The target is a DUF732 domain-containing protein from Geodermatophilus sabuli: MPIPAPGQTEAEARDEAYLRILAQRPNLSTDATRLFDLADVTCRGFVTGGTGEDVAADLLDRGLSGADASFVAALATYAYCPLFFEDVVYL

The starting binder is a nanobody of 116 residues: QVQLVESGGGLVQPRGSLRLSCAASGFTSSIIYMSWYRQAPGKEREMVSTIFPDGGFTNYSDSVKGRFTISRDNAKNTVYLHMNSLKPEDTAVYYCNAETWQTSPWGQGTQVTVSS

A model of the two together, with the target as the first chain:
Amino acid sequence: MPIPAPGQTEAEARDEAYLRILAQRPNLSTDATRLFDLADVTCRGFVTGGTGEDVAADLLDRGLSGADASFVAALATYAYCPLFFEDVVYL
Amino acid sequence: QVQLVESGGGLVQPRGSLRLSCAASGFTSSIIYMSWYRQAPGKEREMVSTIFPDGGFTNYSDSVKGRFTISRDNAKNTVYLHMNSLKPEDTAVYYCNAETWQTSPWGQGTQVTVSS
């Protein structure tokens, strides 16, 4: 769990860390809106009953490599919907 | 002080095997995941493999999938990269990286050279 800076909420600290971590991967978009959309795709996919395979397929359809799709799914669940972390499949 | 120390690199023949180690020390926050990256001369650094806590998730680039295995030893706070079926294109400096939510420190790297 990220530690908020003075004047920062926990949610803001989490969002900032999510973006910073993904920025280390050269083949991902640098657009924050698109990166948060990937987390939304991941967590909503699980919440609506999708499997790890369904979520992976949705991320691949958005143009991610298998390695990036698996990593994004792992990071997004770890950060935003941790109940689904163990459902993530690696590709 | 936070340290990541890679070891186990060296010269190996094609189709050979090697085990890299990354020992983590000085961390005051939990490590969320650890990764191996590599950089060959004239190329950009690329992700090789990542492992999340408790070994619940592992991830590999397509170029190493099926040949490399990442594992961890919690008692030693160490992550390993078991490299099998090595090819000349695996020649690179291999870097260890850890994530703590606050920082993403790197090791100094260990050279792996695969030649006939």
């Amino acid at each position: 769990m990220p530690i908020p800076a003075p004047g920062q909420t926990e949610a803001e600290a989490r969002d900032e860390a999510y973006l910073r971590i993904l920025a280390q991967r050269p083949n991902l978009s640098t657009d924050a809106t698109r990166l948060f959309d990937l987390a939304d795709v991941t967590c909503r996919g699980f919440v609506t009953g999708g499997t790890g395979e369904d979520v992976a397929a949705d991320l691949l359809d958005r143009g991610l490599s298998g390695a990036d799709a698996s990593f994004v799914a792992a990071l997004a669940t770890y950060a935003y919907c941790p109940l689904f972390f163990e459902d993530v499949v690696y590709l | 002080q936070v340290q990541l120390v890679e070891s186990g690199g060296g010269l190996v023949q094609p189709r050979g095997s090697l085990r890299l180690s990354c020992a983590a020390s000085g961390f005051t926050s939990s490590i969320i995941y650890m990764s191996w990256y590599r950089q060959a001369p004239g190329k950009e650094r690329e992700m090789v493999s990542t492992i999340f806590p408790d070994g619940g998730f592992t991830n590999y680039s397509d170029s190493v999938k099926g040949r490399f295995t990442i594992s961890r030893d919690n008692a030693k706070n160490t992550v390993y990269l078991h490299m099998n079926s090595l090819k000349p294109e695996d020649t690179a400096v291999y870097y260890c990286n850890a994530e703590t939510w606050q920082t993403s420190p790197w090791g100094q790297g260990t050279q792996v050279t695969v030649s006939s």

The site is largely helical. One stretch of the target supplies A17, R20, I21 and Q24, and another supplies a mostly nonpolar surface of F71, A74, L75 and Y78, with F85 nearby. The nanobody's CDR1 and CDR2 loops lie against this surface, while CDR3 reaches toward R20 and the target's N-terminus. Residues are numbered sequentially along each chain, without an antibody numbering scheme.

All structures here are computed, and each mutation's effect is inferred from a predicted interface rather than measured. Every round modifies the template, the best design so far.

Round 1 changes the binder's T to W at position 50 and T to L at position 58. Here is the prediction: binding is sharply down. T50 rests against the target's F71, while T58 only grazes Y90. The variant has no reliable pose, so new contacts are unknown, but a bulky indole may not fit where threonine sits.

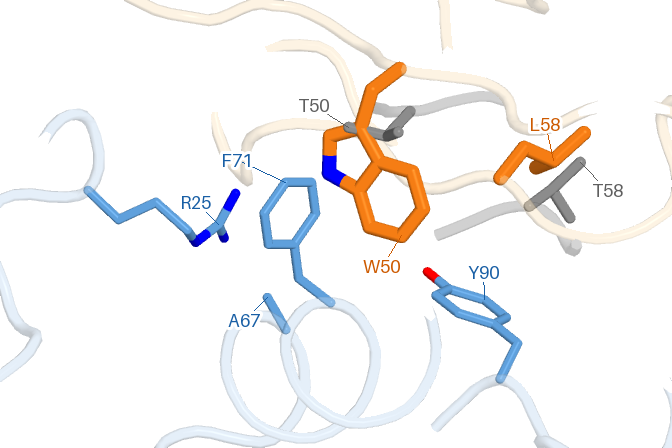
T to W at position 50 and T to L at position 58 near the target's F71 and Y90, with old side chains gray, new ones orange and target residues blue. Each close-up shows one of several predicted models, with close polar atoms joined by dashes; some don't hold up in repeat predictions, and the text doesn't count them.

Round 2 changes F to H at position 52 and N to Q at position 59. All told, the variant is predicted to bind much more weakly. The binder's F52 lies against the target's F71, A74, Y78 and F85, and N59 hydrogen-bonds to the backbone of A67. No dependable pose emerges, and either the polar ring or the longer amide could be responsible.

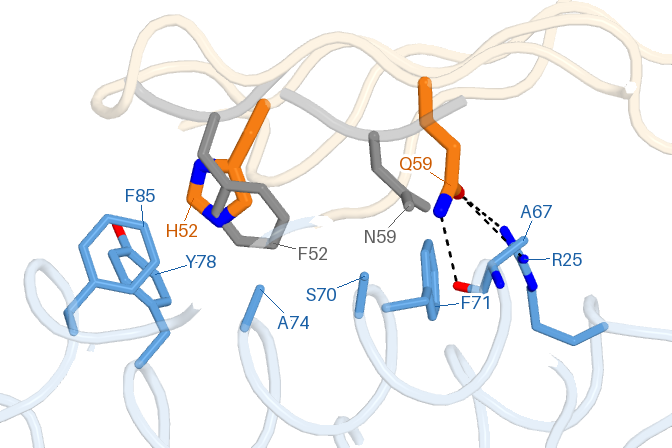
F to H at position 52 and N to Q at position 59, with the target's A67, F71, A74 and Y78.

Round 3 changes F to Y at position 52 and N to Y at position 59. Set against the template, this is a far weaker binder in the model. Its placement is uncertain, though a large ring seems unlikely to reproduce N59's short hydrogen bond to the target.

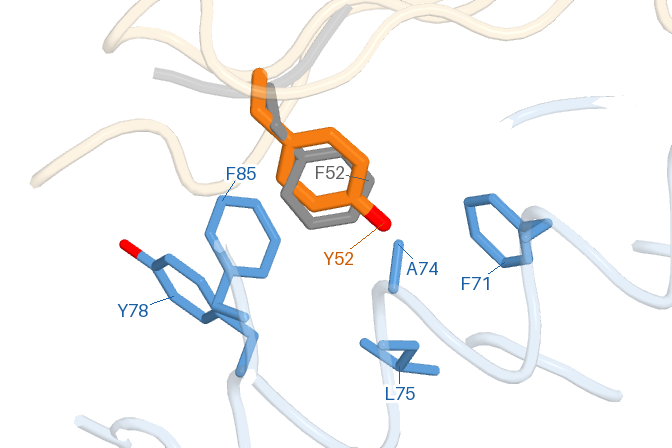
F to Y at position 52, laid onto the template's pose beside the target's F71, Y78 and F85.

Round 4 changes F to Y at position 52 and P to N at position 53. Against the target, this form is expected to perform worse than the template. It too lacks a trustworthy pose. P53 touches the target's Y78, and asparagine gives up both proline's nonpolar ring and its restraint on the loop.

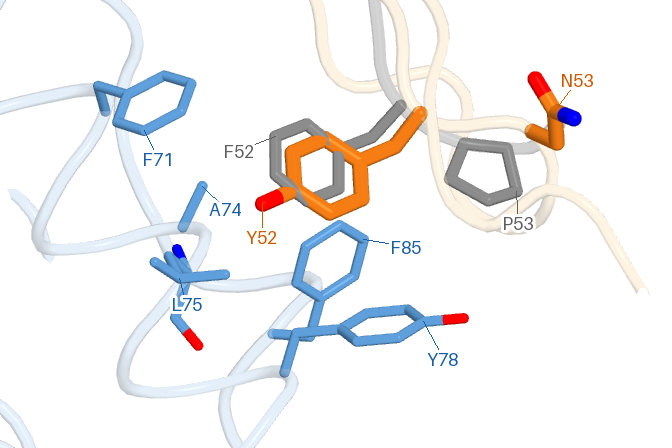
F to Y at position 52 and P to N at position 53, near the target's Y78 and F85.

Round 5 changes F to M at position 52 and P to V at position 53. Predicted binding deteriorates greatly, with no settled pose. Both replacements are nonpolar, so hydrophobicity alone seems insufficient in this part of CDR2.

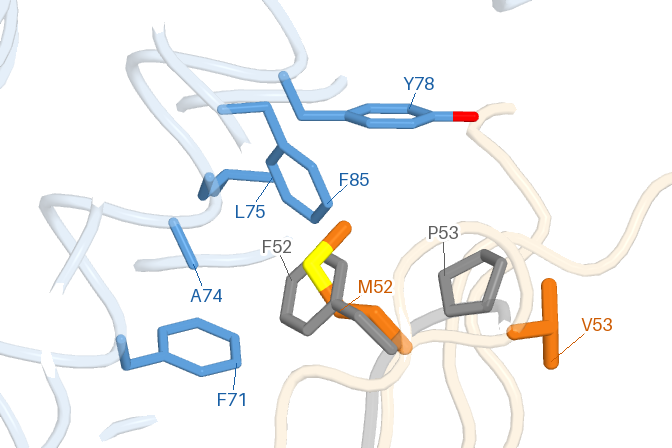
F to M at position 52 and P to V at position 53, with the target's F71, Y78 and F85.

Round 6 changes Y to F at position 33 and N to L at position 97. Owing to these mutations, the modelled complex strengthens. F33 keeps tyrosine's contacts with the target's I21 and F71, and L97, like asparagine, only brushes Q24. Elsewhere, the binder's F57 leaves Y90 and its K65 loses a hydrogen bond to L91. The contacts do not explain the gain, although shedding polar groups may make burial cheaper. Both mutations enter the template.

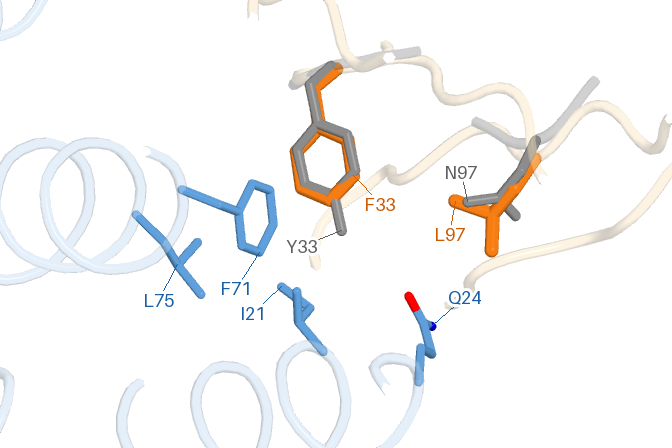
Y to F at position 33 and N to L at position 97, with the target's I21, Q24 and F71.

Round 7 changes I to L at position 32 and W to Y at position 101. The computed verdict is that binding is far down. L32 keeps the contact with the target's Y78. W101 spans the target's M1, P2, A17, I21, L75, Y78 and A79, whereas Y101 reaches only P2, R14 and A17, retaining the backbone hydrogen bond to R20. The smaller ring probably leaves this pocket underfilled.

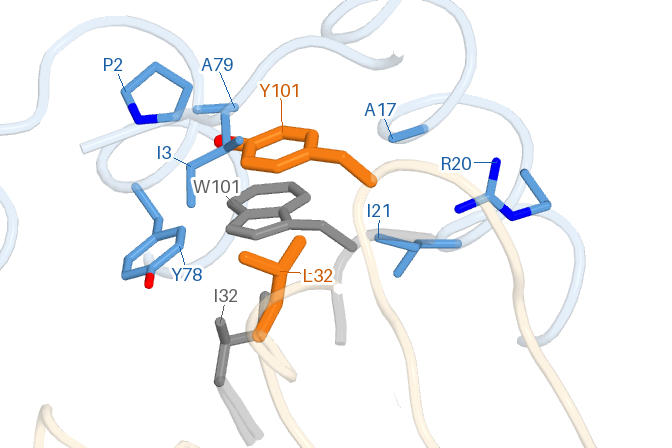
I to L at position 32 and W to Y at position 101, with the target's P2, A17, I21 and Y78.

Round 8 changes F to R at position 52 and D to K at position 54. Overall, the variant is predicted to bind more strongly. R52 keeps only the target's F85 of phenylalanine's four partners, and position 54 has no steady contact before or after. The surroundings rearrange: the binder's F33 trades I21 for A74 and L75, and its G56 gains a backbone hydrogen bond to Y90, while F57 and N59 lose contacts with V88 and S70. This repacking may help, as may added positive charge facing an acidic target. Both mutations are carried forward, with neither singled out.

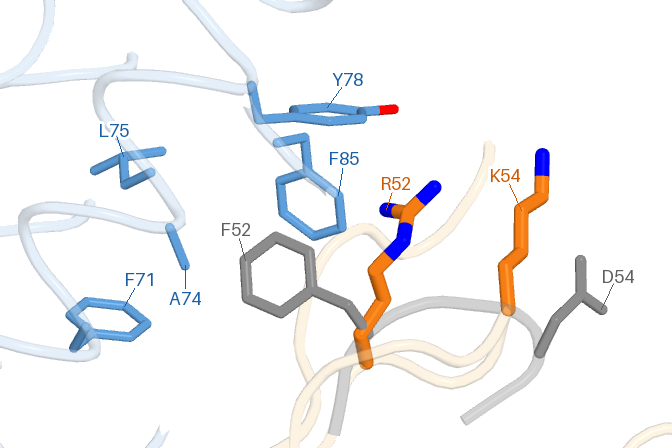
F to R at position 52 and D to K at position 54, with the target's A74, L75, Y78 and F85.

Round 9 changes R to L at position 52 and G to S at position 56. Compared with the new template, this is a weaker predicted binder. L52 still meets the target's F85, but S56 loses the backbone hydrogen bond to Y90. Glycine may permit a loop shape that serine resists, though the lost charge could also matter.

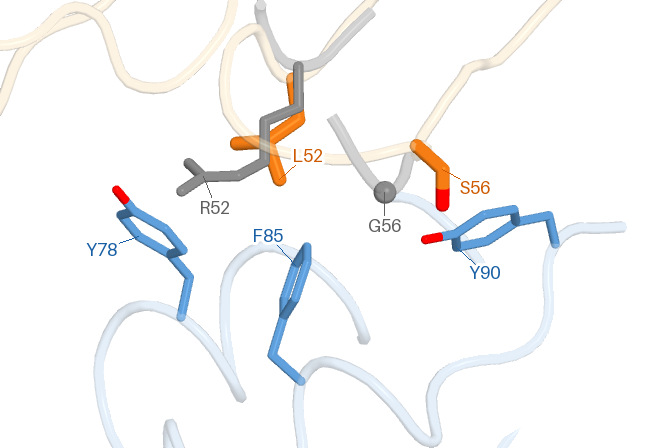
R to L at position 52 and G to S at position 56, near the target's F85 and Y90.

Round 10 changes I to L at position 32 and T to D at position 103. This form performs on a par with the template in the model, and is not adopted. L32 still touches the target's Y78, and D103 keeps the backbone hydrogen bond to R20. Leucine's apparent harmlessness here points to position 101 as the trouble in round 7.

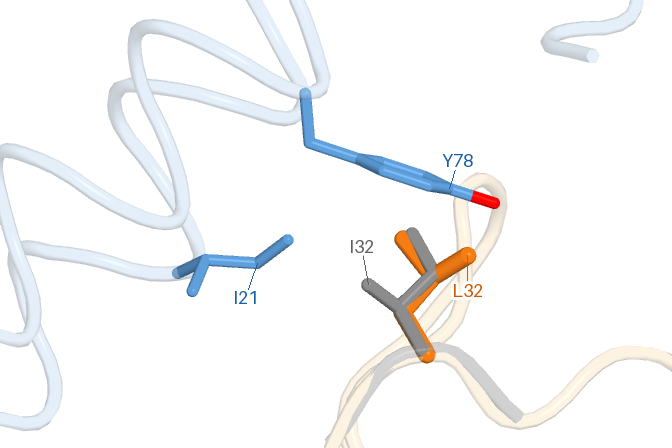
I to L at position 32, beside the target's I21 and Y78.

Round 11 changes W to Y at position 101 and Q to Y at position 102. Binding probably deteriorates a great deal. Y101 loses tryptophan's contacts with the target's M1, R14 and A79. Where glutamine made only glancing contact, Y102 lies against the target's P2 and I3 and hydrogen-bonds to the I3 backbone, but this apparently cannot compensate.

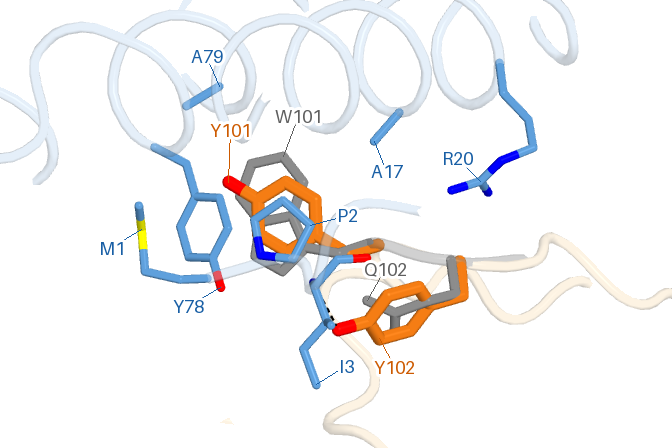
W to Y at position 101 and Q to Y at position 102, with the target's M1, P2, I3 and A79.

Round 12 changes F to H at position 33 and R to L at position 52. With these mutations, the predicted complex weakens severely and has no reliable pose. F33 sits on the target's F71, A74 and L75, a nonpolar patch that likely offers little to histidine's nitrogens. Removing R52 may add to the loss.

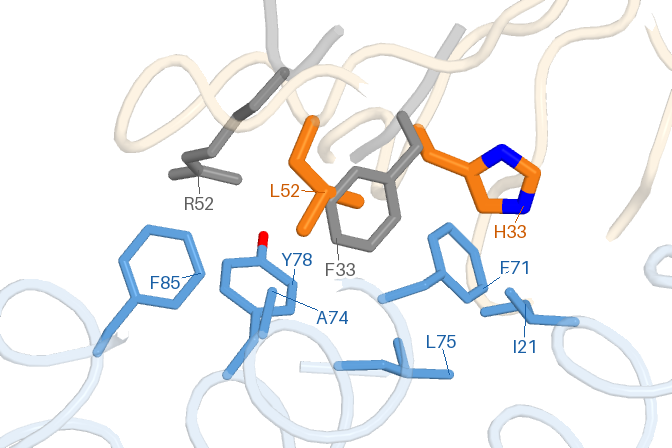
F to H at position 33 and R to L at position 52, with the target's F71, A74, L75 and F85.

Round 13 changes E to H at position 99 and S to T at position 104. The forecast is that binding is steeply down. H99 keeps the contact with the target's I21, T104 keeps the hydrogen bond to R20, and both newly touch Q24. These contacts do not account for the drop, but crowding or the loss of negative charge near R20 might.

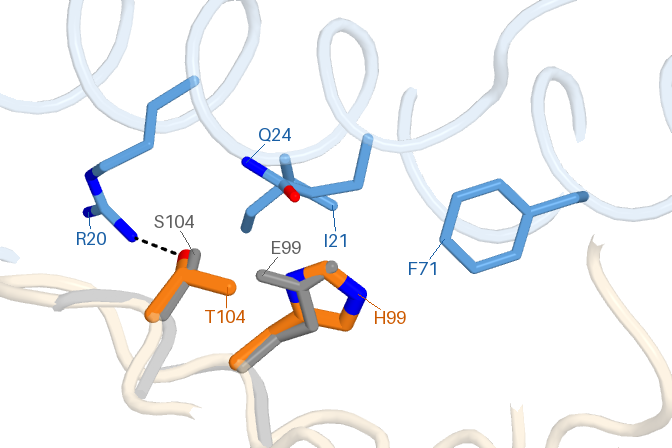
E to H at position 99 and S to T at position 104, with the target's R20, I21 and Q24.

Round 14 changes F to I at position 33 and L to F at position 97. In sum, the variant is expected to bind far more weakly, and its pose is unresolved. Branched isoleucine may cover the target's F71 patch less well than a flat ring, and phenylalanine may be too large where L97 now meets the target's Q24.

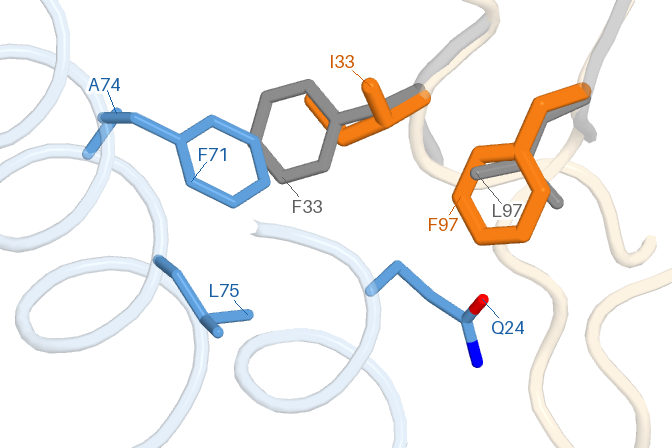
F to I at position 33 and L to F at position 97, laid onto the template's pose near the target's Q24 and F71.

Round 15 changes F to Y at position 57 and E to D at position 99. Next to the template, this is a weaker binder in the model. Y57 still contacts the target's S70, F71, A74 and Y90, but exchanges a backbone hydrogen bond with Y90 for a bond to the backbone of F71. D99 stays on I21, while the binder's N59 loses its bond to A67. Accommodating the hydroxyl may displace CDR2, though the shorter acid could contribute.

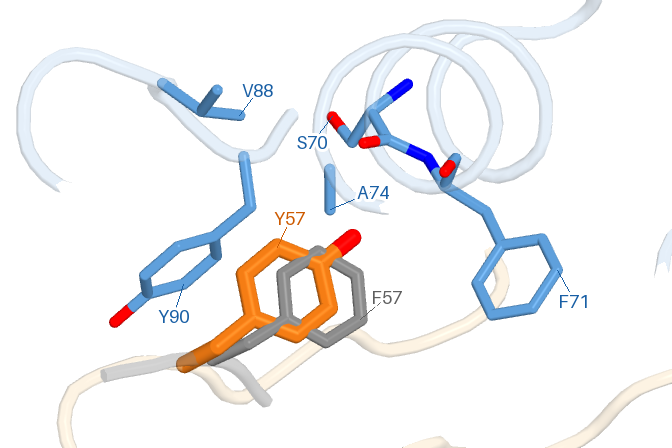
F to Y at position 57, with the target's S70, F71, A74 and Y90.

Round 16 changes F to Y at position 33 and T to I at position 103. This form is predicted to perform far worse than the template. I103 preserves the backbone bond to the target's R20, but Y33 holds only F71, losing A74 and L75. As round 6 hinted, a hydroxyl seems unwelcome here.

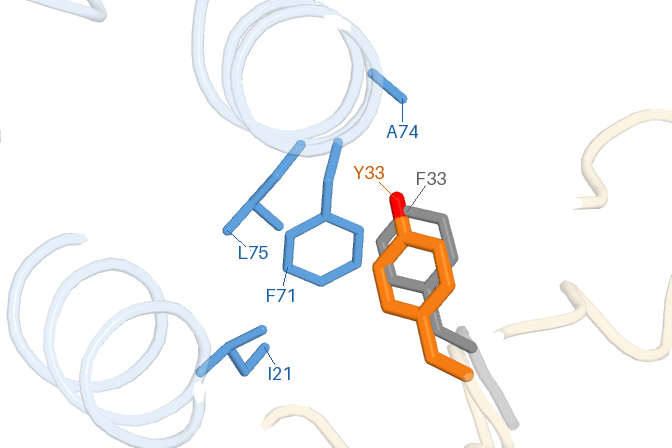
F to Y at position 33, with the target's F71, A74 and L75.

Round 17 changes I to L at position 32 and T to R at position 50. Computed binding deteriorates sharply, leaving no credible pose. Since L32 seemed tolerated in round 10, suspicion falls on the long, charged arginine, placed against the target's F71 and near its R25.

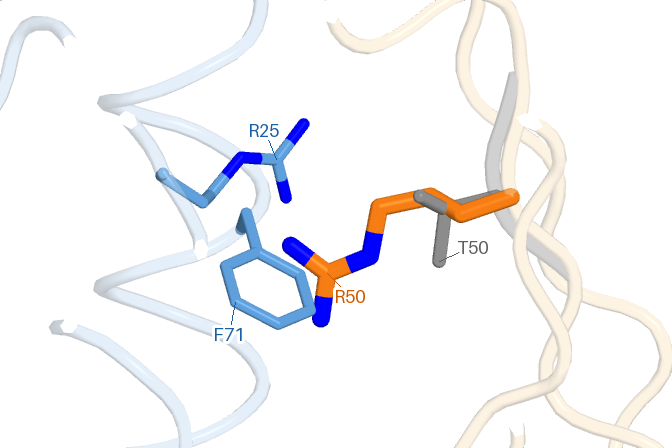
T to R at position 50, laid onto the template's pose beside the target's R25 and F71.

Round 18 changes R to F at position 52 and G to S at position 56. As a result, the modelled complex weakens greatly. F52 regains the target's F71, A74 and Y78, and the binder's E99 recovers a salt bridge with R20. However, F33 loses A74 and L75, and S56 loses Y90. This variant differs from round 9's only at position 52, so phenylalanine fares worse than leucine in this setting, perhaps by competing with F33 for the same surface.

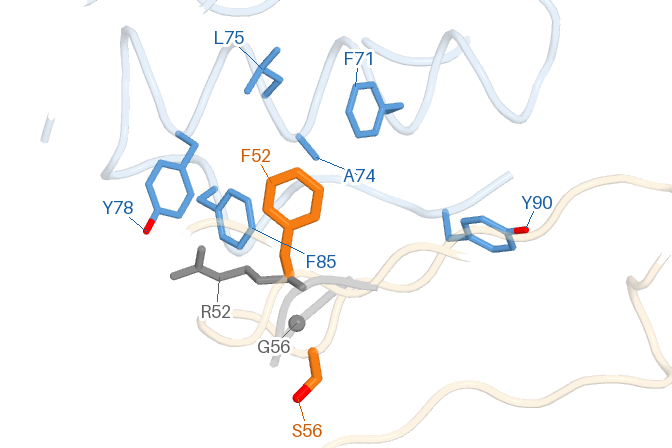
R to F at position 52 and G to S at position 56, with the target's A74, L75, F85 and Y90.

The best design comes from round 8 and carries F33, R52, K54 and L97. It has a confidently modelled interface and far better predicted binding than the start: QVQLVESGGGLVQPRGSLRLSCAASGFTSSIIFMSWYRQAPGKEREMVSTIRPKGGFTNYSDSVKGRFTISRDNAKNTVYLHMNSLKPEDTAVYYCLAETWQTSPWGQGTQVTVSS

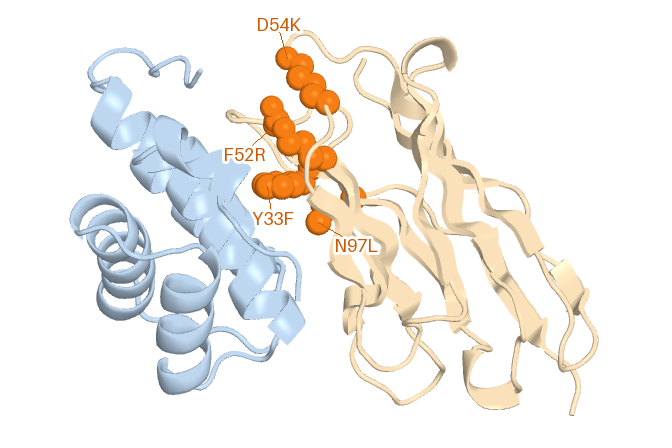
The whole final complex, with the target pale blue, the binder pale orange and side chains that differ from the start as orange spheres.

The predictions favor a binder that covers the target's nonpolar helical surface with phenylalanines at positions 33 and 57 and fills the pocket between P2, A17 and Y78 with tryptophan at position 101. Around these, they favor a small threonine at 50, an aliphatic residue at 32, leucine at 97, and R52 together with K54 and P53. The binder's G56 and N59 supply hydrogen bonds to the target's Y90 and A67, while the CDR3 backbone and S104 hold R20, with E99 nearby.

Because mutations came in pairs, individual preferences remain inferences. The predictions argue against polar rings at 33, a smaller ring at 101, bulk at 50 and replacing G56. They also caution against chasing extra contacts, since a side chain that touches more of this target may keep its neighbors from fitting well.